A phenylalanine on one strand of the target, a DUF3137 domain-containing protein, marked the site engaged by this 120-residue nanobody (VHH), with two aspartates close by. All structures and effects on binding described here were computed, and none was measured in a laboratory.

Target sequence: MVEPKNYRIKSFVRERDFLANNFKNSYGYYLLDKPLYKEEIILHLSVDKEDNFVSINVNYANGTVFASFHNPDDRGNNNLYKKVVKAYNKLMSNMKDIFEEIEDENY

Starting nanobody: EVQLVESGGGLVQPGGSLTLSCAASGFALKNANMAWYRQAPGKKRELVAGVQLDGMTKYMDSVKGRFTISRDNAKNSVYLQMNSLRAEDTAVYYCAARYYDLGFELYKYWGQGTLVTVSS

Predicted complex (target, then binder):
């Protein structure tokens, strides 16, 4: 079963790296809103400027949580979930200036 | 109203262990990205560990391998297991939540803190 890969922010990422990847510079945060499936499933990705905490929120367009992404118990053979996760993994892997994949959830 | 209540702090000898707890109310934990921070006297508050909605975790370098963050959505609680404690881990520890509402705004909430003292 395909699952969301783990990512961490790289050391010493600059504002220009965020802007080159279409993040908005907002008060206190760098923000990226990106469709993962048509206009229906949206990634809301934020990076806190103070401490580099990364928040990952995958929601339906109406703002409710896309539970299959966030809850392993909802995943099964859900074709929509599989499409969303593949899009997420591809998007994150294309932002190598900002994020690096980690193999161990605890490291 | 959103509340985060930390507990489990105390005095411990170097090499010892503590488990911190953070009880959340006013929101469902499953909808929040959670973190532990700490602040030692005279120092900036720093991110210690975080856990995303999906369970992905992240740690500051100096605590990797010693601290474990976890979430229990059924109990609406987050935990920080601290092992192999050192004097430099002495700080007030804070639980924080980042909640993304239906208006697409990111809110950040803080607990009141629990003191951990590591001393011989």
């Amino acid at each position: 079963m395909v699952e969301p890969k783990n990512y961490r922010i790289k050391s010493f990422v600059r504002e220009r790296d965020f802007l080159a990847n279409n993040f908005k510079n907002s008060y206190g945060y760098y923000l990226l809103d990106k469709p993962l499936y048509k206009e229906e499933i949206i990634l809301h990705l934020s990076v806190d400027k103070e401490d580099n905490f990364v928040s990952i929120n995958v929601n339906y367009a109406n703002g409710t949580v896309f539970a299959s992404f966030h809850n392993p118990d909802d995943r099964g053979n859900n074709n929509l979930y599989k499409k969303v996760v593949k899009a997420y993994n591809k998007l994150m892997s294309n932002m190598k200036d900002i994020f690096e994949e980690i193999e161990d959830e605890n490291y | 109203e959103v509340q985060l209540v930390e507990s489990g702090g105390g005095l411990v000898q170097p090499g010892g262990s503590l488990t911190l707890s953070c009880a959340a109310s006013g929101f469902a934990l499953k909808n929040a990205n959670m973190a532990w921070y700490r602040q030692a006297p005279g120092k900036k508050r720093e991110l210690v560990a975080g856990v995303q909605l999906d369970g992905m975790t992240k740690y500051m370098d100096s605590v990797k391998g010693r601290f474990t963050i976890s979430r229990d959505n059924a109990k609406n609680s987050v935990y920080l297991q601290m092992n192999s404690l050192r004097a430099e881990d002495t700080a007030v520890y804070y639980c924080a939540a980042r909640y993304y509402d239906l208006g697409f705004e990111l809110y950040k909430y803080w607990g009141q803190g629990t003191l951990v003292t590591v001393s011989s």

Residues are numbered sequentially along each chain, without an antibody scheme. At the start, that phenylalanine, target Phe53, lay against binder Asn33, Ala35, Leu47 and Arg98, and Arg98 formed salt bridges with target Asp48 and Asp51. Each trial was built on and compared with the template, meaning the best design so far.

## Trial 1: M56N and F104G

In the predictions, M56N with F104G appeared to boost binding, and the pair entered the template. In CDR2, Met56 had rested against target Asn6, whereas Asn56 hydrogen-bonded to it. In CDR3, Gly104 gave up the contacts of Phe104 with target His44 and Gly63. Binder Asn33 also gained a hydrogen bond to target Asn57. Pairing two amides plausibly helped, but neither replacement was tested alone.

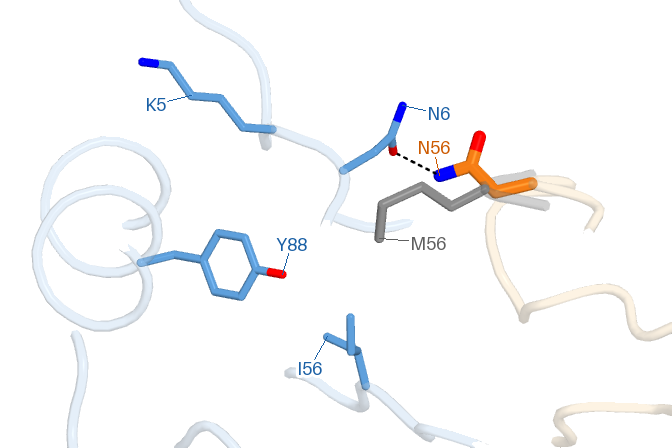
M56N near target Asn6, with the old side chain gray, the new one orange and target residues blue. The close-ups each come from a single predicted structure, whose polar contacts are dashed; a bond that most other predictions lack is treated as absent in the text.

## Trial 2: Y59R

The binder with Y59R was predicted to be comparable to the template, which stayed unchanged. Tyrosine and arginine at this CDR2 position both only grazed target Tyr107, so the added charge apparently found no useful partner.

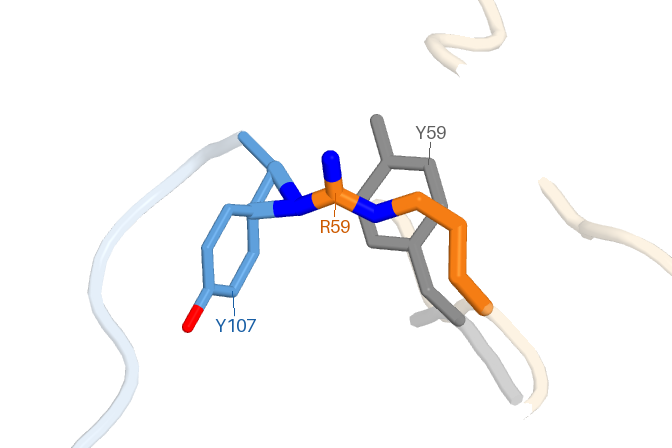
Y59R beside target Tyr107.

## Trial 3: L102I and K108L

The computed binding outcome for L102I with K108L was a large loss, and neither was kept. In the template's CDR3, Leu102 touched target Gly63 and Thr64, while Lys108 formed a salt bridge with target Asp48. The variant could not be placed reliably. Losing a positive charge beside an acidic patch is a plausible cause, though the branched isoleucine may also have mattered.

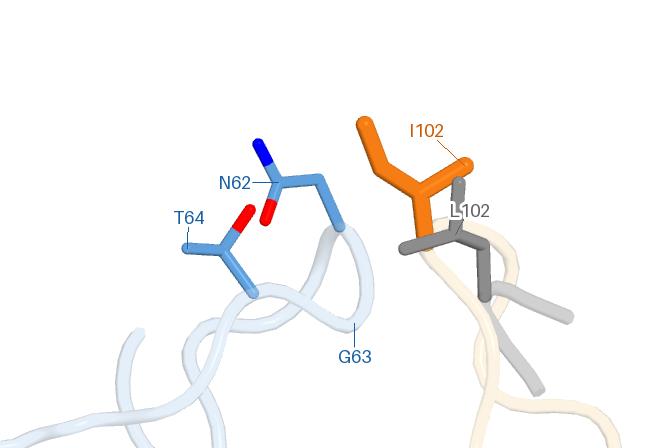
L102I beside target Asn62, Gly63 and Thr64.

## Trial 4: L53Y

As modelled, L53Y appeared to boost binding greatly, and it joined the template. Leu53 in CDR2 had touched target Val65 and His70. Tyr53 lay against target Ile56, Asn57 and Val65 and hydrogen-bonded to the backbone of Val58 and Ala67. Its binder neighbor Asp54 gained contact with target Ser68 and a hydrogen bond to His70. Tyrosine probably suited this spot because its ring offered a broad surface while carrying a hydroxyl to backbone groups.

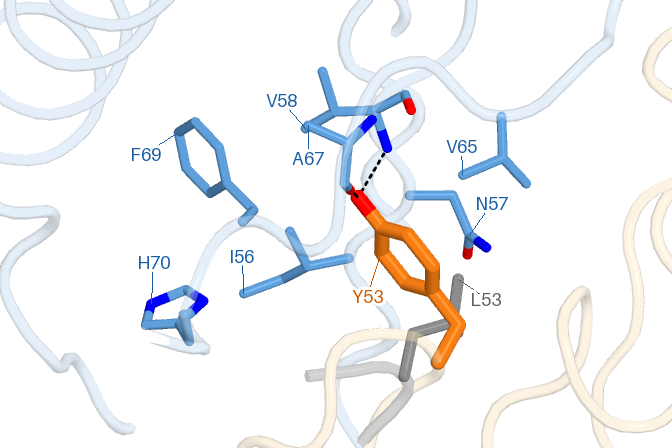
L53Y among target Ile56, Asn57, Val58, Val65, Ala67 and His70.

## Trial 5: N33D

The binder with N33D was predicted to be far weaker than the template and was set aside. Asn33 in CDR1 had touched target Ser55 and hydrogen-bonded to Asn57; with aspartate, no trustworthy complex emerged. Aspartate has nearly the same shape but is charged and lacks a side-chain hydrogen-bond donor, suggesting that the neutral amide mattered.

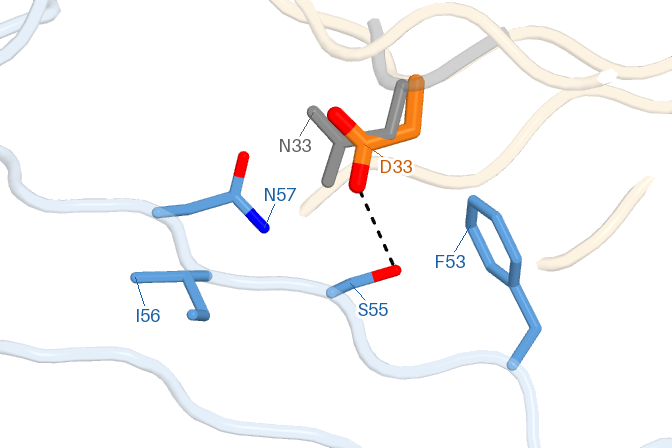
N33D near target Phe53, Ser55 and Asn57.

## Trial 6: Y53I

Against the template, the predicted binding outcome for Y53I was a large loss, so tyrosine stayed. Ile53 touched only target His70, forfeiting the ring's contacts and both bonds to the target backbone. Binder Gln52 also lost its bond to target Ile56. A shorter, purely hydrophobic side chain seemed insufficient, as leucine had been.

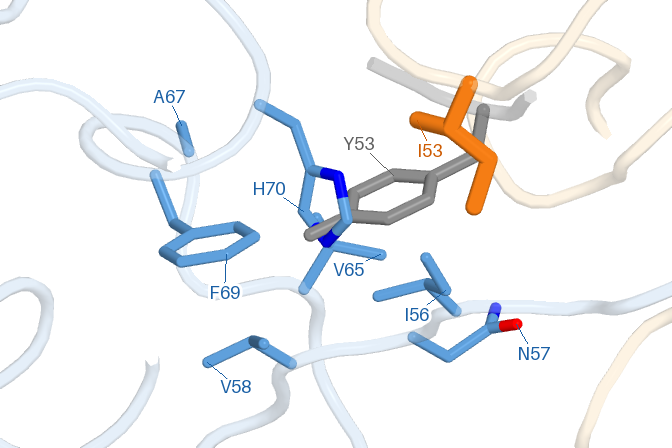
Y53I among target Ile56, Val58, Val65, Ala67 and His70.

## Trial 7: Y53N

By the computation, Y53N appeared to compromise binding severely, and it was dropped. Asn53 hydrogen-bonded to target His70 and the backbone of Ile56, but lacked tyrosine's contacts with Val58, Val65 and Ala67. These new polar bonds apparently could not replace the ring's reach and surface.

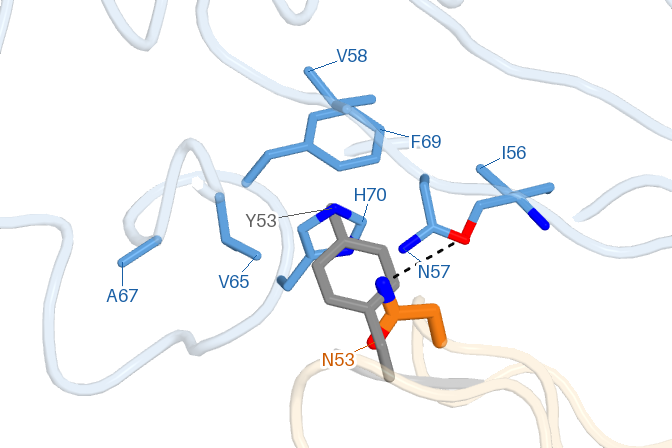
Y53N among target Ile56, Asn57, Val58, Ala67 and His70.

## Trial 8: Q52G

With Q52G, the binder was modelled as much weaker, and the template stood. Gln52 in CDR2 had hydrogen-bonded to the backbone of target Val54 and Ile56, whereas glycine made no lasting contact. Binder Tyr53 and Asp54 also lost their bonds to target Ala67 and His70, respectively. The glutamine probably held this stretch of loop against the target strand.

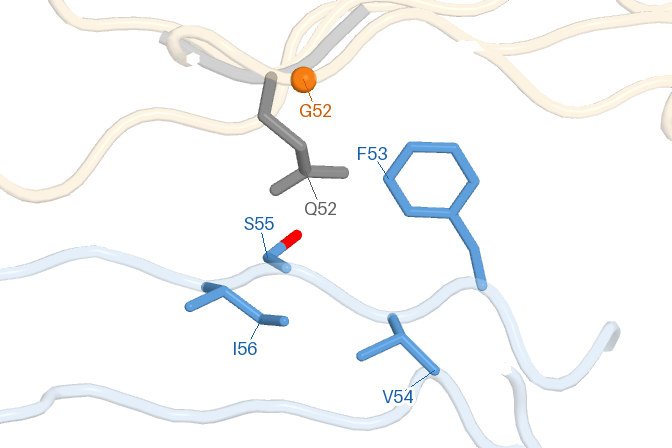
Q52G along target Phe53, Val54, Ser55 and Ile56.

## Trial 9: Y59W

The expected binding outcome for Y59W was a large loss, leaving the template unchanged. In this template, Tyr59 lay against target Glu105 and made backbone-to-backbone hydrogen bonds with Glu105 and Tyr107. Trp59 merely brushed Glu105, and binder Tyr53 and Asp54 lost bonds too. Since flexible arginine had been tolerated in an earlier template, the rigid bulk of tryptophan may have been the difficulty.

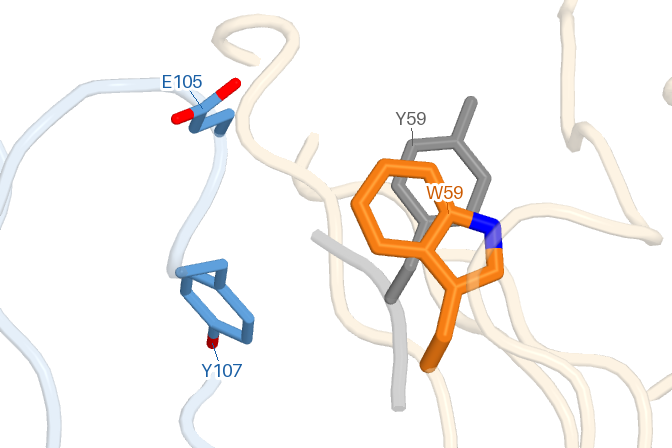
Y59W beside target Glu105 and Tyr107.

## Trial 10: Y100W

In the predictions, Y100W appeared to strengthen binding greatly, and it was carried forward. Tyr100 in CDR3 had rested on target His44 and Asn57. Trp100 kept both and added Leu45 and Ser46. The larger ring system likely covered more of the face of these target strands.

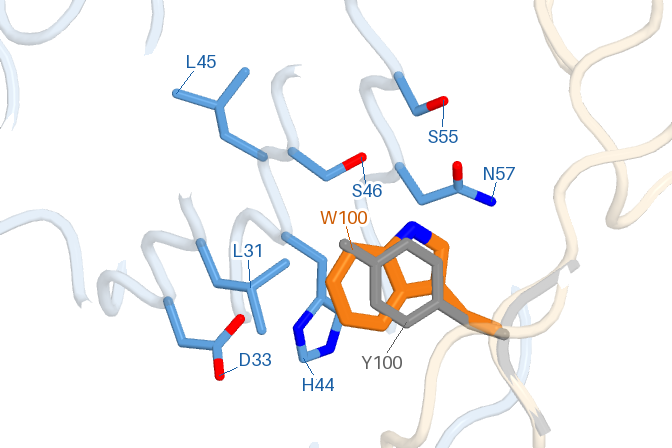
Y100W near target His44, Leu45, Ser46 and Asn57.

## Trial 11: K58I

The binder carrying K58I was predicted to be far weaker than the template and was discarded. Lys58 in CDR2 had hydrogen-bonded to the backbone of target Tyr7 and lain against Arg8, Glu105 and Tyr107. The variant's position on the target was uncertain. Isoleucine probably lacked both the length and the polar tip for that role.

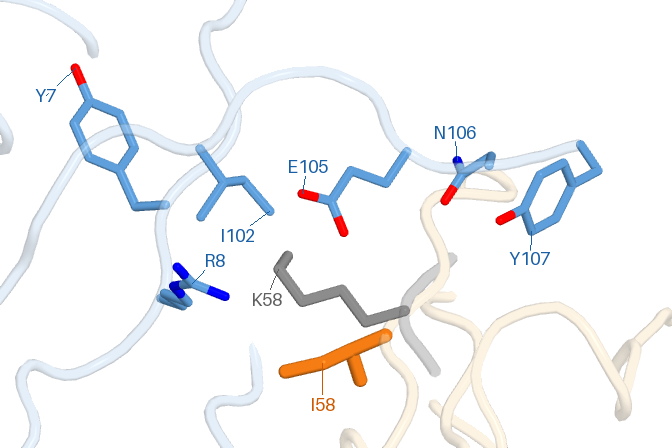
K58I among target Tyr7, Arg8, Glu105 and Tyr107.

## Trial 12: A35K and L102K

For A35K with L102K, the computed binding outcome was a large loss, and the template was retained. Ala35 in CDR1 had touched target Phe53, and binder Leu102 had touched target Gly63. No dependable arrangement emerged for the variant. Lysine may have crowded the phenylalanine where a methyl group had fitted, but the two replacements could not be separated.

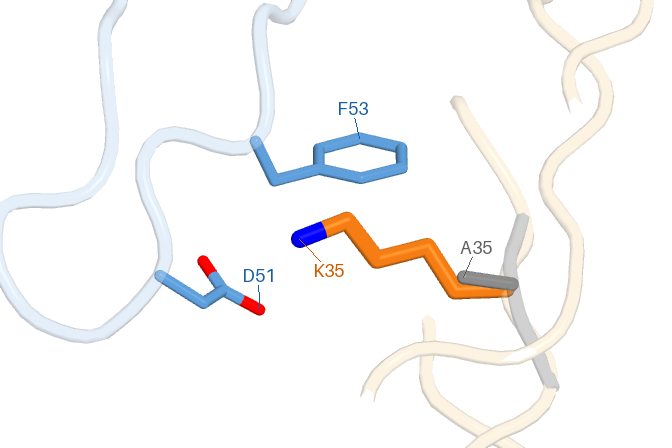
A35K near target Asp51 and Phe53, with the variant laid onto the earlier design's pose.

## Trial 13: Y53S and K58W

As modelled, Y53S with K58W appeared to compromise binding, and neither was adopted. Ser53 traded tyrosine's contacts for hydrogen bonds to target His70 and the Ile56 backbone. Of lysine's partners, Trp58 kept only target Arg8. Either change could have hurt, and the contacts did not explain why the pair cost less than earlier single replacements at these positions.

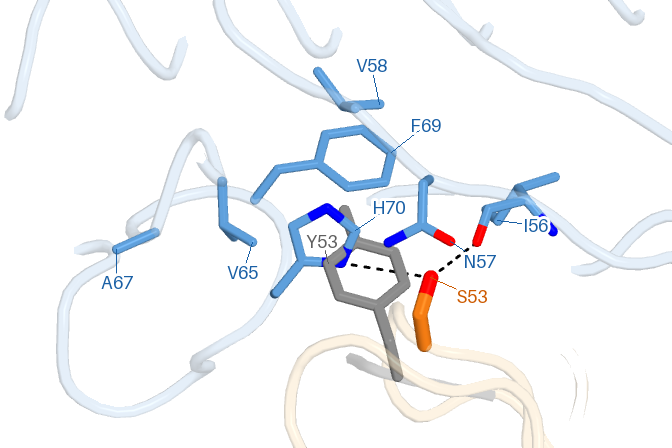
Y53S among target Ile56, Val58, Val65, Ala67 and His70.

## Trial 14: N56T

The binder with N56T was computed to be much weaker, so asparagine remained. Asn56 had hydrogen-bonded to target Asn6 and touched His70, while Thr56 scarcely reached Asn6. Although polar, threonine was probably too short to make the bond, which methionine had also lacked.

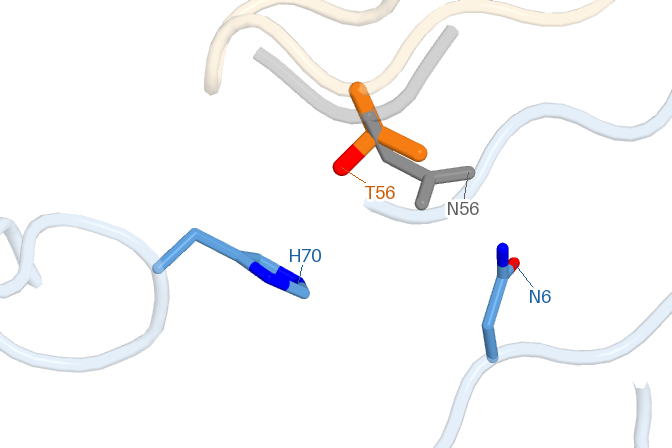
N56T with target Asn6 and His70.

## Trial 15: N33G and G50V

The predicted binding outcome for N33G with G50V was a large loss, and both were dropped. Binder Asn33 had engaged target Ser55 and Asn57, and the backbone of Gly50 in CDR2 had hydrogen-bonded to target Tyr107. The variant gave no reliable complex. Removing the amide, adding bulk at the glycine, or both could have been responsible.

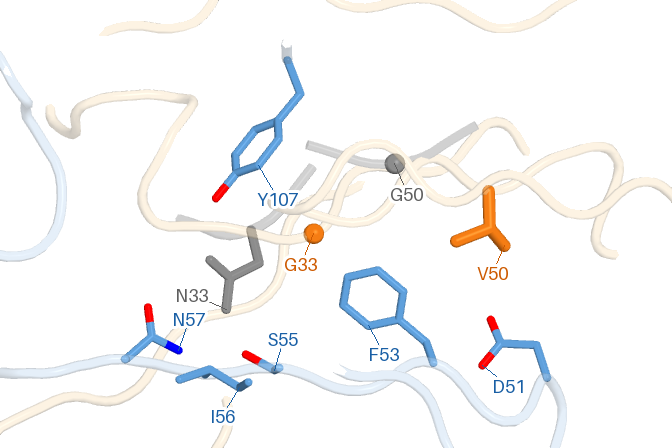
N33G and G50V near target Phe53, Ser55, Asn57 and Tyr107.

## Trial 16: K58H

By the computation, K58H appeared to weaken binding sharply, and lysine was kept. His58 touched target Phe53 instead of Tyr7, Arg8, Glu105 and Tyr107. Binder Leu47 and Gly50 also lost hold of target Tyr107, suggesting that lysine helped seat the end of the target chain.

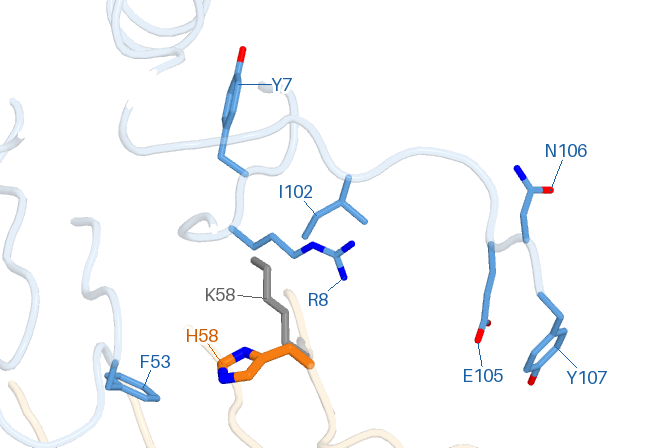
K58H among target Tyr7, Arg8, Phe53, Glu105 and Tyr107.

## Trial 17: Q52W and R98H

The binder with Q52W and R98H was predicted to be far weaker than the template, which stood. Trp52 touched target Phe53 and kept a bond to the Val54 backbone, but lost the one to Ile56. In CDR3, His98 still touched target Asp48 and Phe53 and gained a hydrogen bond to Tyr29, but arginine's salt bridges with Asp48 and Asp51 vanished. Lost charge pairing plausibly contributed, although its share was not isolated.

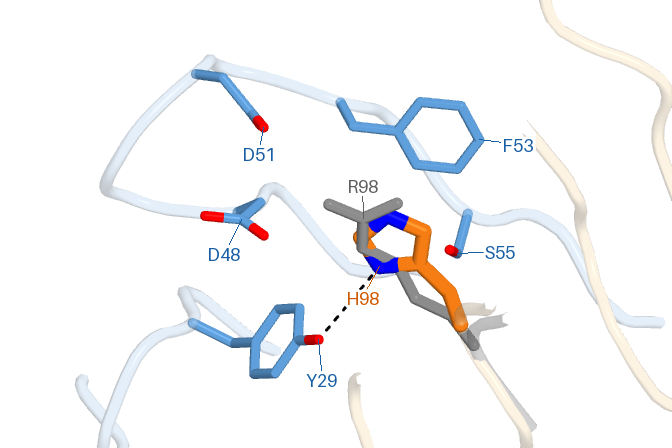
R98H among target Tyr29, Asp48, Asp51 and Phe53.

## The resulting design

The best design came from trial 10 and carried L53Y, M56N, Y100W and F104G. Its predicted binding was far better than the start's, and its interface was modelled with confidence.

Final nanobody: EVQLVESGGGLVQPGGSLTLSCAASGFALKNANMAWYRQAPGKKRELVAGVQYDGNTKYMDSVKGRFTISRDNAKNSVYLQMNSLRAEDTAVYYCAARYWDLGGELYKYWGQGTLVTVSS

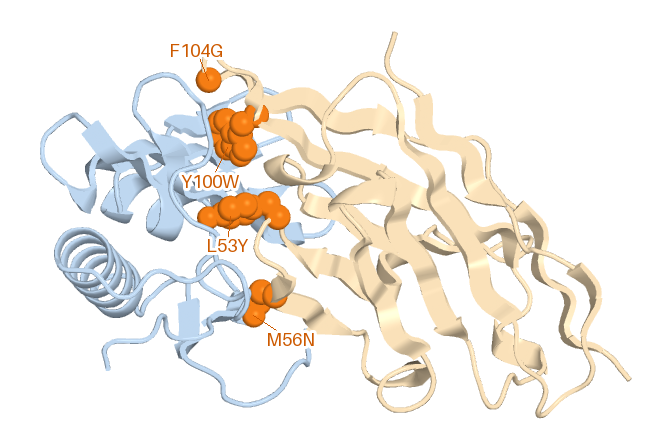
The whole final complex, with the target pale blue, the binder pale orange and side chains that differ from the start as orange spheres.

## What the target wants

The predictions favored two aromatic anchors on the binder: Tyr53, reaching the backbone of target Val58 and Ala67, and Trp100, covering target His44 to Ser46 and Asn57. They also favored binder amides at Asn33, Gln52 and Asn56 for hydrogen bonding, and the long Lys58 for reaching target Tyr7 and the chain's end.

On the weaker evidence of paired replacements, they favored positive binder Arg98 and Lys108 opposite target Asp48, Glu50 and Asp51, and small residues at binder positions 35 and 50. An aromatic ring at binder position 104 appeared dispensable.

On the binder, the predictions argued against aliphatic or short polar residues at 53, aspartate at 33, glycine at 52, threonine at 56, isoleucine or histidine at 58, and tryptophan at 59.